Engineer: The target is an AAA domain-containing protein from Alteribacillus, possibly just one domain of it.

Target sequence: MMPIICIEGLRAVGKTAVCLELQDRYGAYVVSRDYPESSGENWFEECDHQMRRWQSALKKTEKYALIVLDGDIFKPVINNIHDSFTLQSISNTFLHAFMDEQIGFPDRYYYLMAGESTIRKRTIKDFSQRKGEVERDHSYFSFQKNFYEGLGACELPARNERETARRIIKHLPAAPWNRYNRKQFQYIQNNIVKHMK

Starting nanobody sequence: QVQLQESGGGLVQAGGSLRLSCAASGSVTSNSSMGWYRQAPGKQREFVAISYKDYIDYAGSVKGRFTISRDNAKNTVYLQMNSLEPEDTAVYYCNVGTPGVQYWGQGTQVTVSA

The predicted pose of the binder on its target:
């Protein structure tokens, strides 16, 4: 069974460019973040989309040596962090999905780092194309980084996508896989609970 | 549709115990999650405990003192609350969930006096 990894980072940090390098130079299969799914205004559609992404990733391990998630399965938590009712609904939906193995954890998270001013410049350029995005707030910058740090993410610089992809390939996770780890899932739920207060 | 009926709230002195019950009627199955939330005056509703299949989890503030259990034959979830503290004073809500849909009880008041 082949590794599933996830590339994360703030918007405009260069996640997709690194994913494309992994695809084009190393033959990885990239599970894209969102296309052509219109931005659903419904949190349930966000969760359902992530369940489909996870199942696609699992299926692709039958054909590819490396599967790359361009963006996390659990991203709906971050996208809705300021809406306690929605977070509670996401918590319920993800509990059922996780226990039924409809979502799970990648074998490693890689978190791409860039300077805050670089992120702001890139975010402004993308603003009109991304409805409902909330990564522009200072509180979200800190929250997102800490969220993935708590999941054990490997931090990497994002300044050169070819070099970053090479470093990822050199340090891929090894079996055995633990994709349905309840302690990791409880970490997700605890973060939801913390922000519902 | 699902209807929830909570019972077991009341006034108790610090260090005491209470047992909450919530009977669910309607379209509840063994594939439904059942749990407890609470809301203190002036605060947001917060998670207390949940049970789904063999998954059980608790808020850190109640772990070791509270125990959730359920009787699937009666579609009833229980919350045994031991070593109660004044900070546990809240309205306690029963919750039943399926993917995408949740049901809430009317709440039962728990008051813990010093």
């Amino acid at each position: 069974m082949m590794p599933i990894i996830c590339i994360e980072g703030l918007r405009a940090v260069g996640k997709t460019a690194v994913c494309l390098e992994l695809q084009d130079r190393y033959g990885a299969y990239v599970v894209s973040r969102d296309y052509p799914e219109s931005s659903g205004e419904n949190w349930f559609e966000e969760c359902d989309h992530q369940m489909r992404r996870w199942q696609s990733a699992l299926k692709k391990t039958e054909k590819y040596a490396l599967i790359v998630l361009d963006g996390d399965i659990f991203k709906p938590v971050i996208n809705n962090i300021h809406d306690s009712f929605t977070l509670q609904s996401i918590s319920n939906t993800f509990l059922h999905a996780f226990m039924d193995e409809q979502i799970g954890f990648p074998d490693r998270y890689y978190y791409l780092m860039a300077g805050e001013s670089t992120i702001r410049k890139r975010t402004i350029k993308d603003f009109s194309q991304r409805k409902g995005e909330v990564e522009r707030d200072h509180s979200y910058f800190s929250f997102q980084k800490n969220f993935y740090e708590g999941l054990g993410a490997c931090e990497l610089p994002a300044r050169n996508e070819r070099e970053t992809a090479r470093r990822i390939i050199k340090h891929l996770p090894a079996a055995p896989w633990n994709r349905y780890n309840r302690k990791q899932f409880q970490y997700i739920q605890n973060n939801i609970v913390k922000h519902m207060k | 549709q699902v209807q929830l009926q909570e019972s077991g709230g009341g006034l108790v002195q610090a260090g005491g115990s209470l047992r909450l019950s919530c009977a669910a009627s309607g379209s509840v199955t063994s594939n439904s999650s059942m749990g407890w939330y609470r809301q203190a005056p002036g605060k947001q509703r917060e998670f207390v405990a949940i049970s789904y299949k063999d998954y059980i989890d608790y808020a850190g503030s109640v772990k070791g003192r509270f125990t959730i259990s359920r009787d699937n034959a009666k579609n009833t979830v229980y919350l045994q609350m031991n070593s109660l503290e004044p900070e546990d004073t809240a309205v306690y809500y029963c919750n039943v969930g399926t993917p995408g849909v949740q049901y809430w009880g009317q709440g039962t008041q728990v008051t813990v006096s010093a």

Analyst: All structures and outcomes here are computed rather than measured.

Engineer: Numbering each chain sequentially, how would the binder fare with Y55M in CDR2?

Analyst: Likely far worse than the starting design. The tyrosine lies against the target's L95, M99, F185 and Q186, and methionine loses L95. This largely hydrophobic patch seems to suit a broad ring better than a thin, flexible chain. Y55 stays.

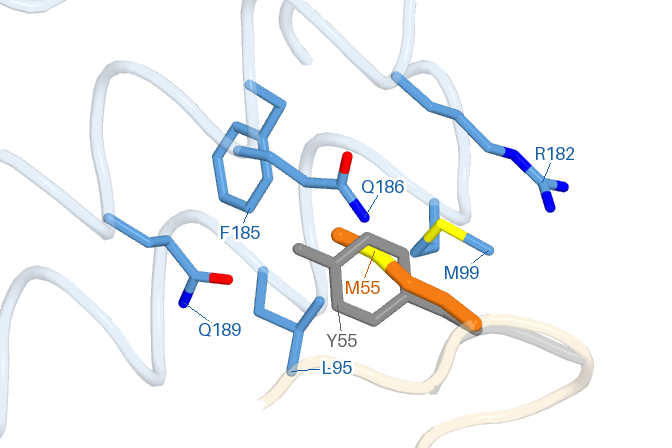
Y55M near target L95, M99, F185 and Q186, with the old side chain gray, the new one orange and target residues blue. Throughout, dashed lines are the polar contacts of just the one model drawn; the text counts only contacts that most of the models share.

Engineer: What's the verdict on D57V in CDR2 with Q102E in CDR3?

Analyst: Unfavourable, with much weaker predicted binding. D57 rests on the target's Q186, whereas valine only grazes N190. E102 keeps the glutamine's contacts with target Q88 and N92. Putting valine on a polar surface could hurt, as could the new charge at 102, but this round can't separate them. Neither is kept.

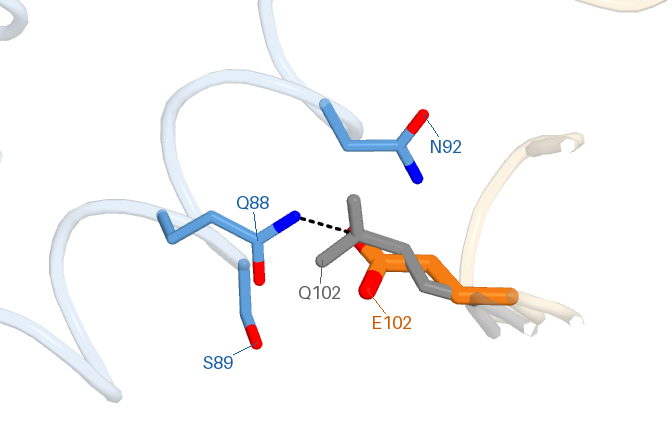
Q102E beside target Q88, S89 and N92.

Engineer: Compare the running best with a variant carrying I50G and Y52M in CDR2 and P99S in CDR3. Which binds more tightly?

Analyst: The running best, by a wide predicted margin. I50 sits on the target's L95, Y52 on L95, H96 and M99, and P99 on H96. The variant can't be placed reliably, so its contacts are unknown. Trimming so much cover from one helix plausibly undermines the fit.

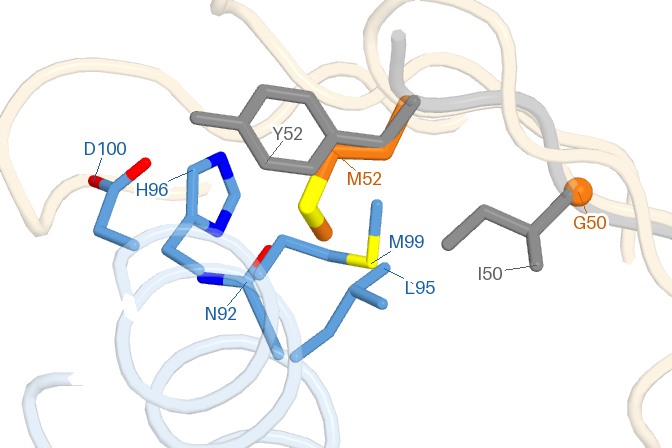
Y52M and I50G near target L95, H96 and M99, with the variant laid onto the earlier design's pose.

Engineer: Were the binder to carry D57S in CDR2 and G100R in CDR3, how would it fare?

Analyst: Likely better. Serine hydrogen-bonds to the target's Q186, which aspartate merely leaned on. Arginine gives up the glycine's backbone bond to target T93 but lies against F44, and the binder's P99 now bonds to T93. Arginine's long chain and flat, charged tip suit an aromatic face, though either replacement could explain the gain. Both enter the running best.

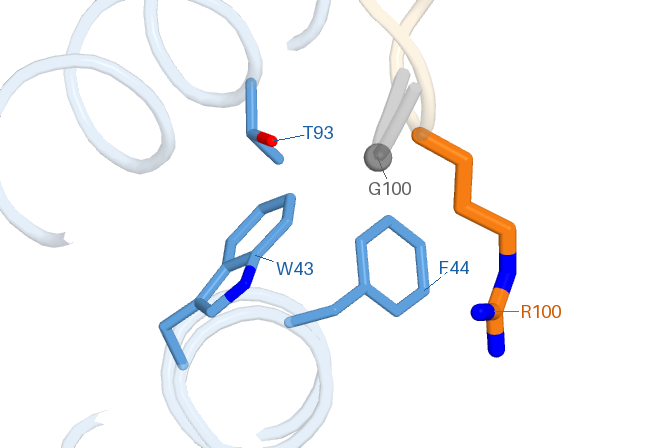
G100R beside target W43, F44 and T93.

Engineer: What's the verdict on S32Y and S33L in CDR1, plus Y58N in CDR2?

Analyst: Strongly unfavourable in the prediction. S33 bonds through its backbone to the target's H96; leucine trades that for packing on N92, L95 and H96. Y32 loses the serine's faint touch on H96, and N58, replacing a tyrosine with no stable contact, just brushes N190. Elsewhere, the binder's Y55 leaves target F185. The leucine may crowd its neighbours, but no single cause stands out. All are dropped.

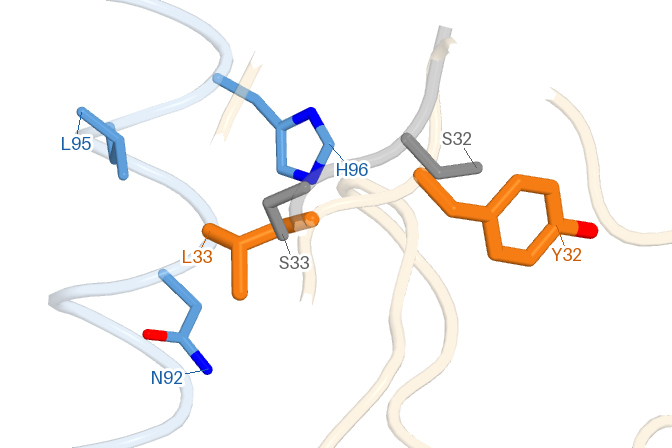
S33L and S32Y near target N92, L95 and H96.

Engineer: Compare P99L, in CDR3, with the running best. Which holds the target more tightly?

Analyst: The P99L variant, as modelled. Proline packs on the target's H96 and bonds through its backbone to T93. Leucine keeps both and also packs against F44, M51, T93 and A97, apparently filling a hydrophobic recess beyond proline's reach. The gain comes despite binder Y37 and Q102 losing their hydrogen bonds to target Q88. L99 is carried forward.

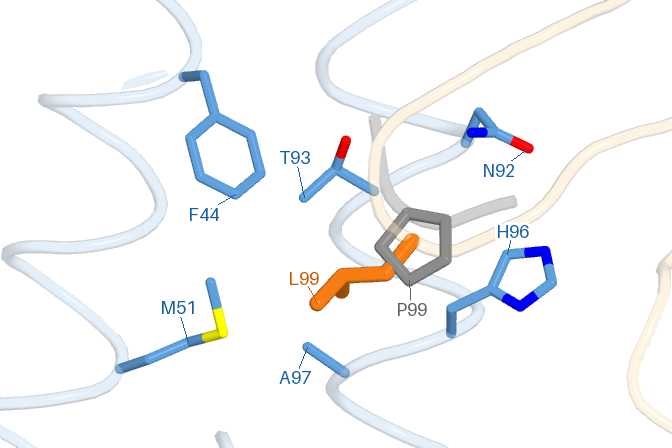
P99L among target F44, M51, T93, H96 and A97.

Engineer: How would the binder fare with D54E, Y55W and A59L, all in CDR2?

Analyst: Likely better than the running best. Glutamate preserves the salt bridge to the target's R182. Tryptophan gives up the tyrosine's contact with Q189, including a hydrogen bond, but reaches F98 while still covering L95, M99, R182, F185 and Q186. Leucine settles against N190, which alanine hardly reached. The larger side chains probably fill the interface more fully, though this round can't apportion credit. All three are kept.

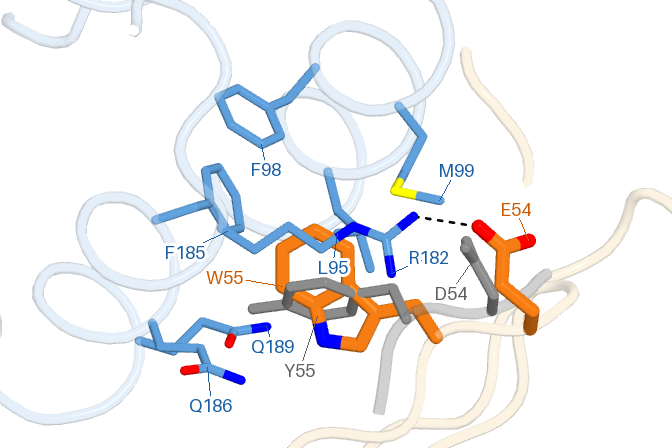
Y55W and D54E near target L95, F98, M99, R182 and F185.

Engineer: What's the verdict on E54W?

Analyst: Unfavourable, with weaker binding expected. Tryptophan packs on the target's M99 and R182, but the salt bridge is gone and the binder shifts, its framework Q44 leaving target I81 and S84. Aspartate and glutamate both pair with R182, so negative charge appears more useful here than bulk. E54 stays.

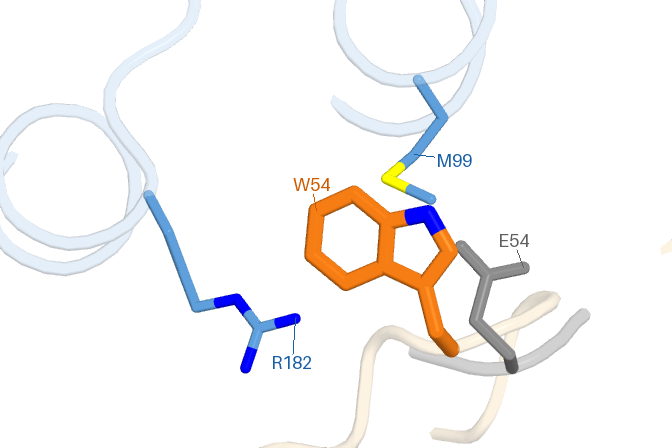
E54W beside target M99 and R182.

Engineer: Which binds more tightly, the running best or a variant with I56V in CDR2 and R100N in CDR3?

Analyst: The running best is predicted to, by far. Either residue at 56 only skims the target's Q186, and asparagine still touches F44 as arginine does. Binder Q44 and R45 lose hydrogen bonds to target I81 and S84, but the contacts at the replaced positions don't explain so large a drop. Neither replacement is kept.

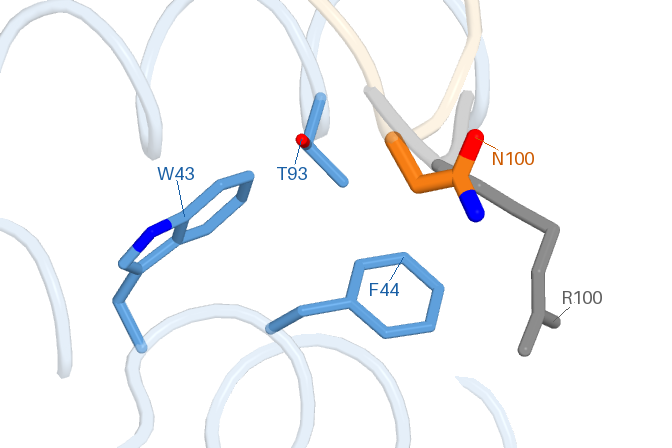
R100N near target W43, F44 and T93.

Engineer: Were the binder to carry N31Y in CDR1 and N95F in CDR3, how would it fare?

Analyst: Likely worse. Position 31 stays on the fringe of the target's H96. The binder's N95 hydrogen-bonds to target N92, while phenylalanine has no polar group to offer and scarcely meets it. That loss is a plausible cause, though framework Q44 also loses its hold. The running best stands.

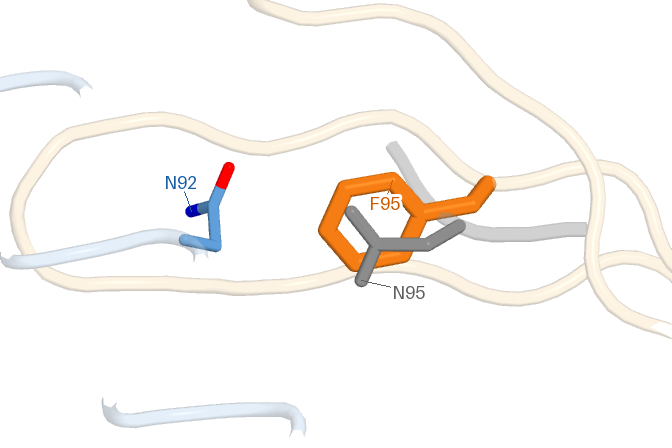
N95F beside target N92.

Engineer: What's the verdict on S32T in CDR1, L59I in CDR2 and L99D in CDR3?

Analyst: Unfavourable: computed binding weakens. Threonine, like serine, hardly meets the target's H96, and isoleucine draws back from N190. Aspartate at 99 keeps H96 but loses M51, A97 and the backbone bond to T93. A short, charged side chain seems ill suited to that recess, although the change at 59 may contribute. None is kept.

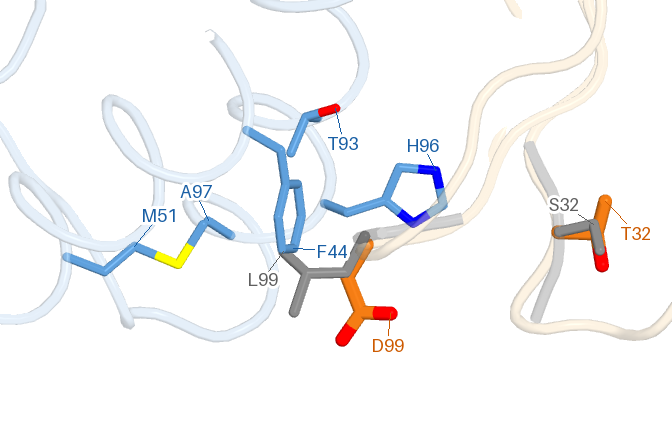
L99D and S32T, with target F44, M51, T93, H96 and A97.

Engineer: Compare N31D alone with the running best. Which binds more tightly?

Analyst: Neither; they look equivalent in the prediction. Both side chains only brush the target's H96, so the added charge probably sits too far out to matter. N31 stays.

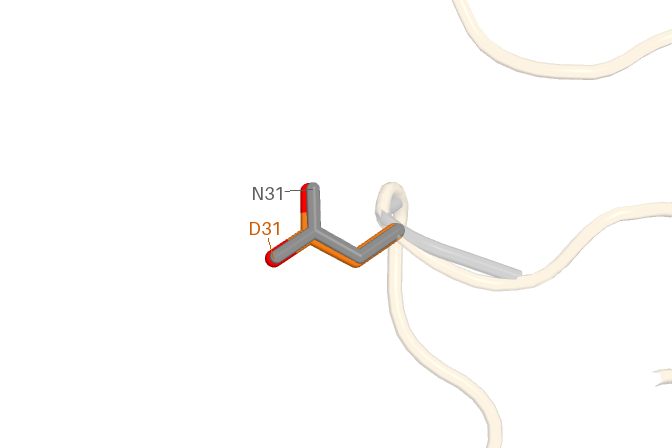
N31D, with no target residue close enough to be drawn.

Engineer: How would the binder fare with N95Q and T98S in CDR3?

Analyst: Likely worse. Glutamine retains the hydrogen bond to the target's N92. T98 lightly touches target T93 and H96, while serine makes a backbone bond to N92. Those contacts don't account for the decline, though binder S33, Q44 and R45 lose contacts elsewhere. Keeping the bond at 95 appears insufficient on its own, and both replacements are dropped.

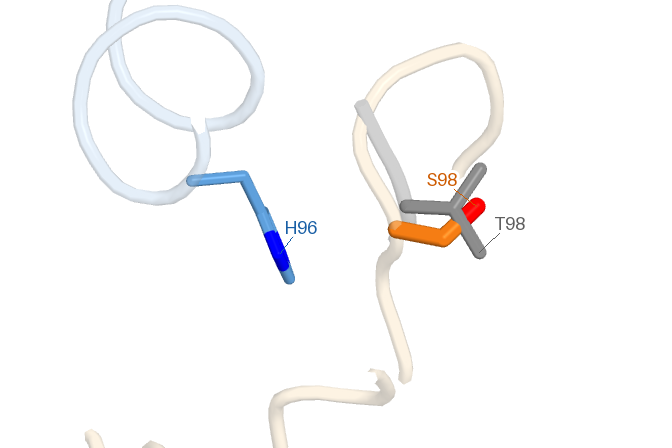
T98S near target H96.

Engineer: What's the verdict on I50Y, K53F and L59W in CDR2?

Analyst: Strongly unfavourable as modelled, with no dependable placement on the target. The original residues supply packing on its L95, a salt bridge to D100 and packing on N190, respectively. Phenylalanine can't form that bridge, and the large rings may not fit, but without a structure to trust that remains inference. The running best is unchanged.

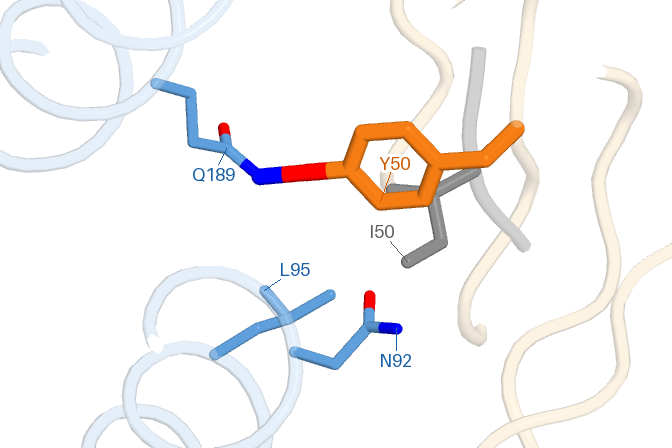
I50Y near target N92, L95 and Q189.

Engineer: Compare L59A with the running best. Which binds more tightly?

Analyst: The running best, and the predicted gap is large. Alanine loses the leucine's packing on the target's N190, and binder Q44 and R45 lose their bonds to target I81 and S84. This reversal isolates one of the seventh round's replacements, suggesting that leucine helps seat the whole binder in this background. L59 stays.

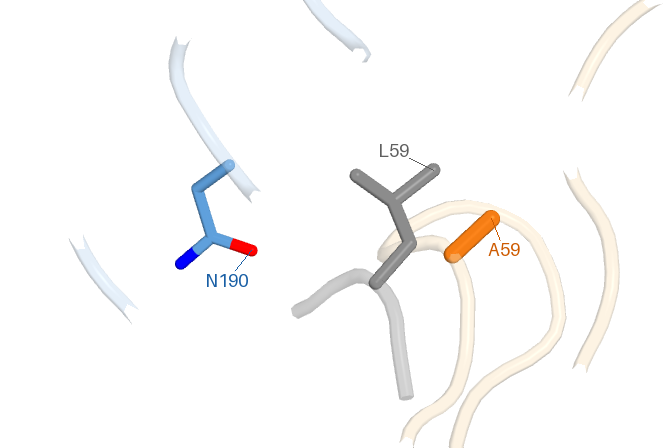
L59A beside target N190.

Engineer: Which design comes out best overall?

Analyst: The one from round seven, predicted to bind far better than the start. It carries D54E, Y55W, D57S, A59L, P99L and G100R.

Final sequence: QVQLQESGGGLVQAGGSLRLSCAASGSVTSNSSMGWYRQAPGKQREFVAISYKEWISYLGSVKGRFTISRDNAKNTVYLQMNSLEPEDTAVYYCNVGTLRVQYWGQGTQVTVSA

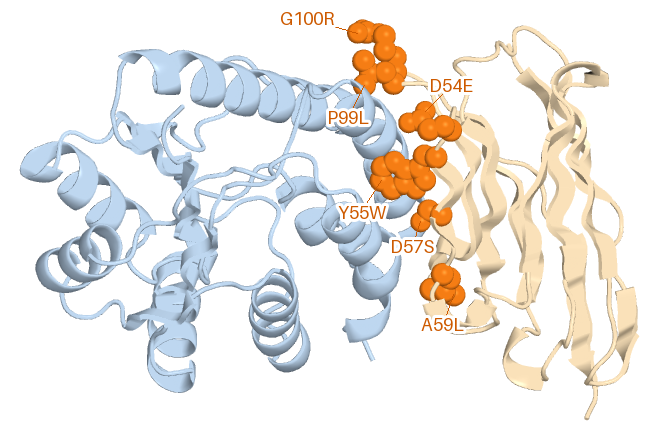
The final complex, with the target pale blue, the binder pale orange and side chains that differ from the start as orange spheres.

Engineer: So what does this target want from a binder?

Analyst: The predictions favour hydrophobic cover for its helices, edged with polar partners. That means a large aromatic at binder position 55 over target L95, F98, M99 and F185, with I50 and Y52 alongside. Leucine is favoured at 99, against target M51, H96 and A97, and at 59, against N190. Single replacements support all three positions, although tryptophan's advantage over tyrosine is never isolated.

Around that core, the models favour an acid at 54 for target R182. They also retain K53 for D100, R100 against F44, a small polar S57 near Q186 and Q189, and N95 for N92, though these are only varied in combination. Framework residues Y37, Q44, R45 and W104 hold the target's stretch from I81 to N92.

The predictions argue against shrinking 55 or 59, trading the charge at 54 for bulk, and probably putting an acid at 99. Position 31 tolerates aspartate without benefit. New contacts alone are a poor guide, since several variants gain some and are still predicted to bind less well.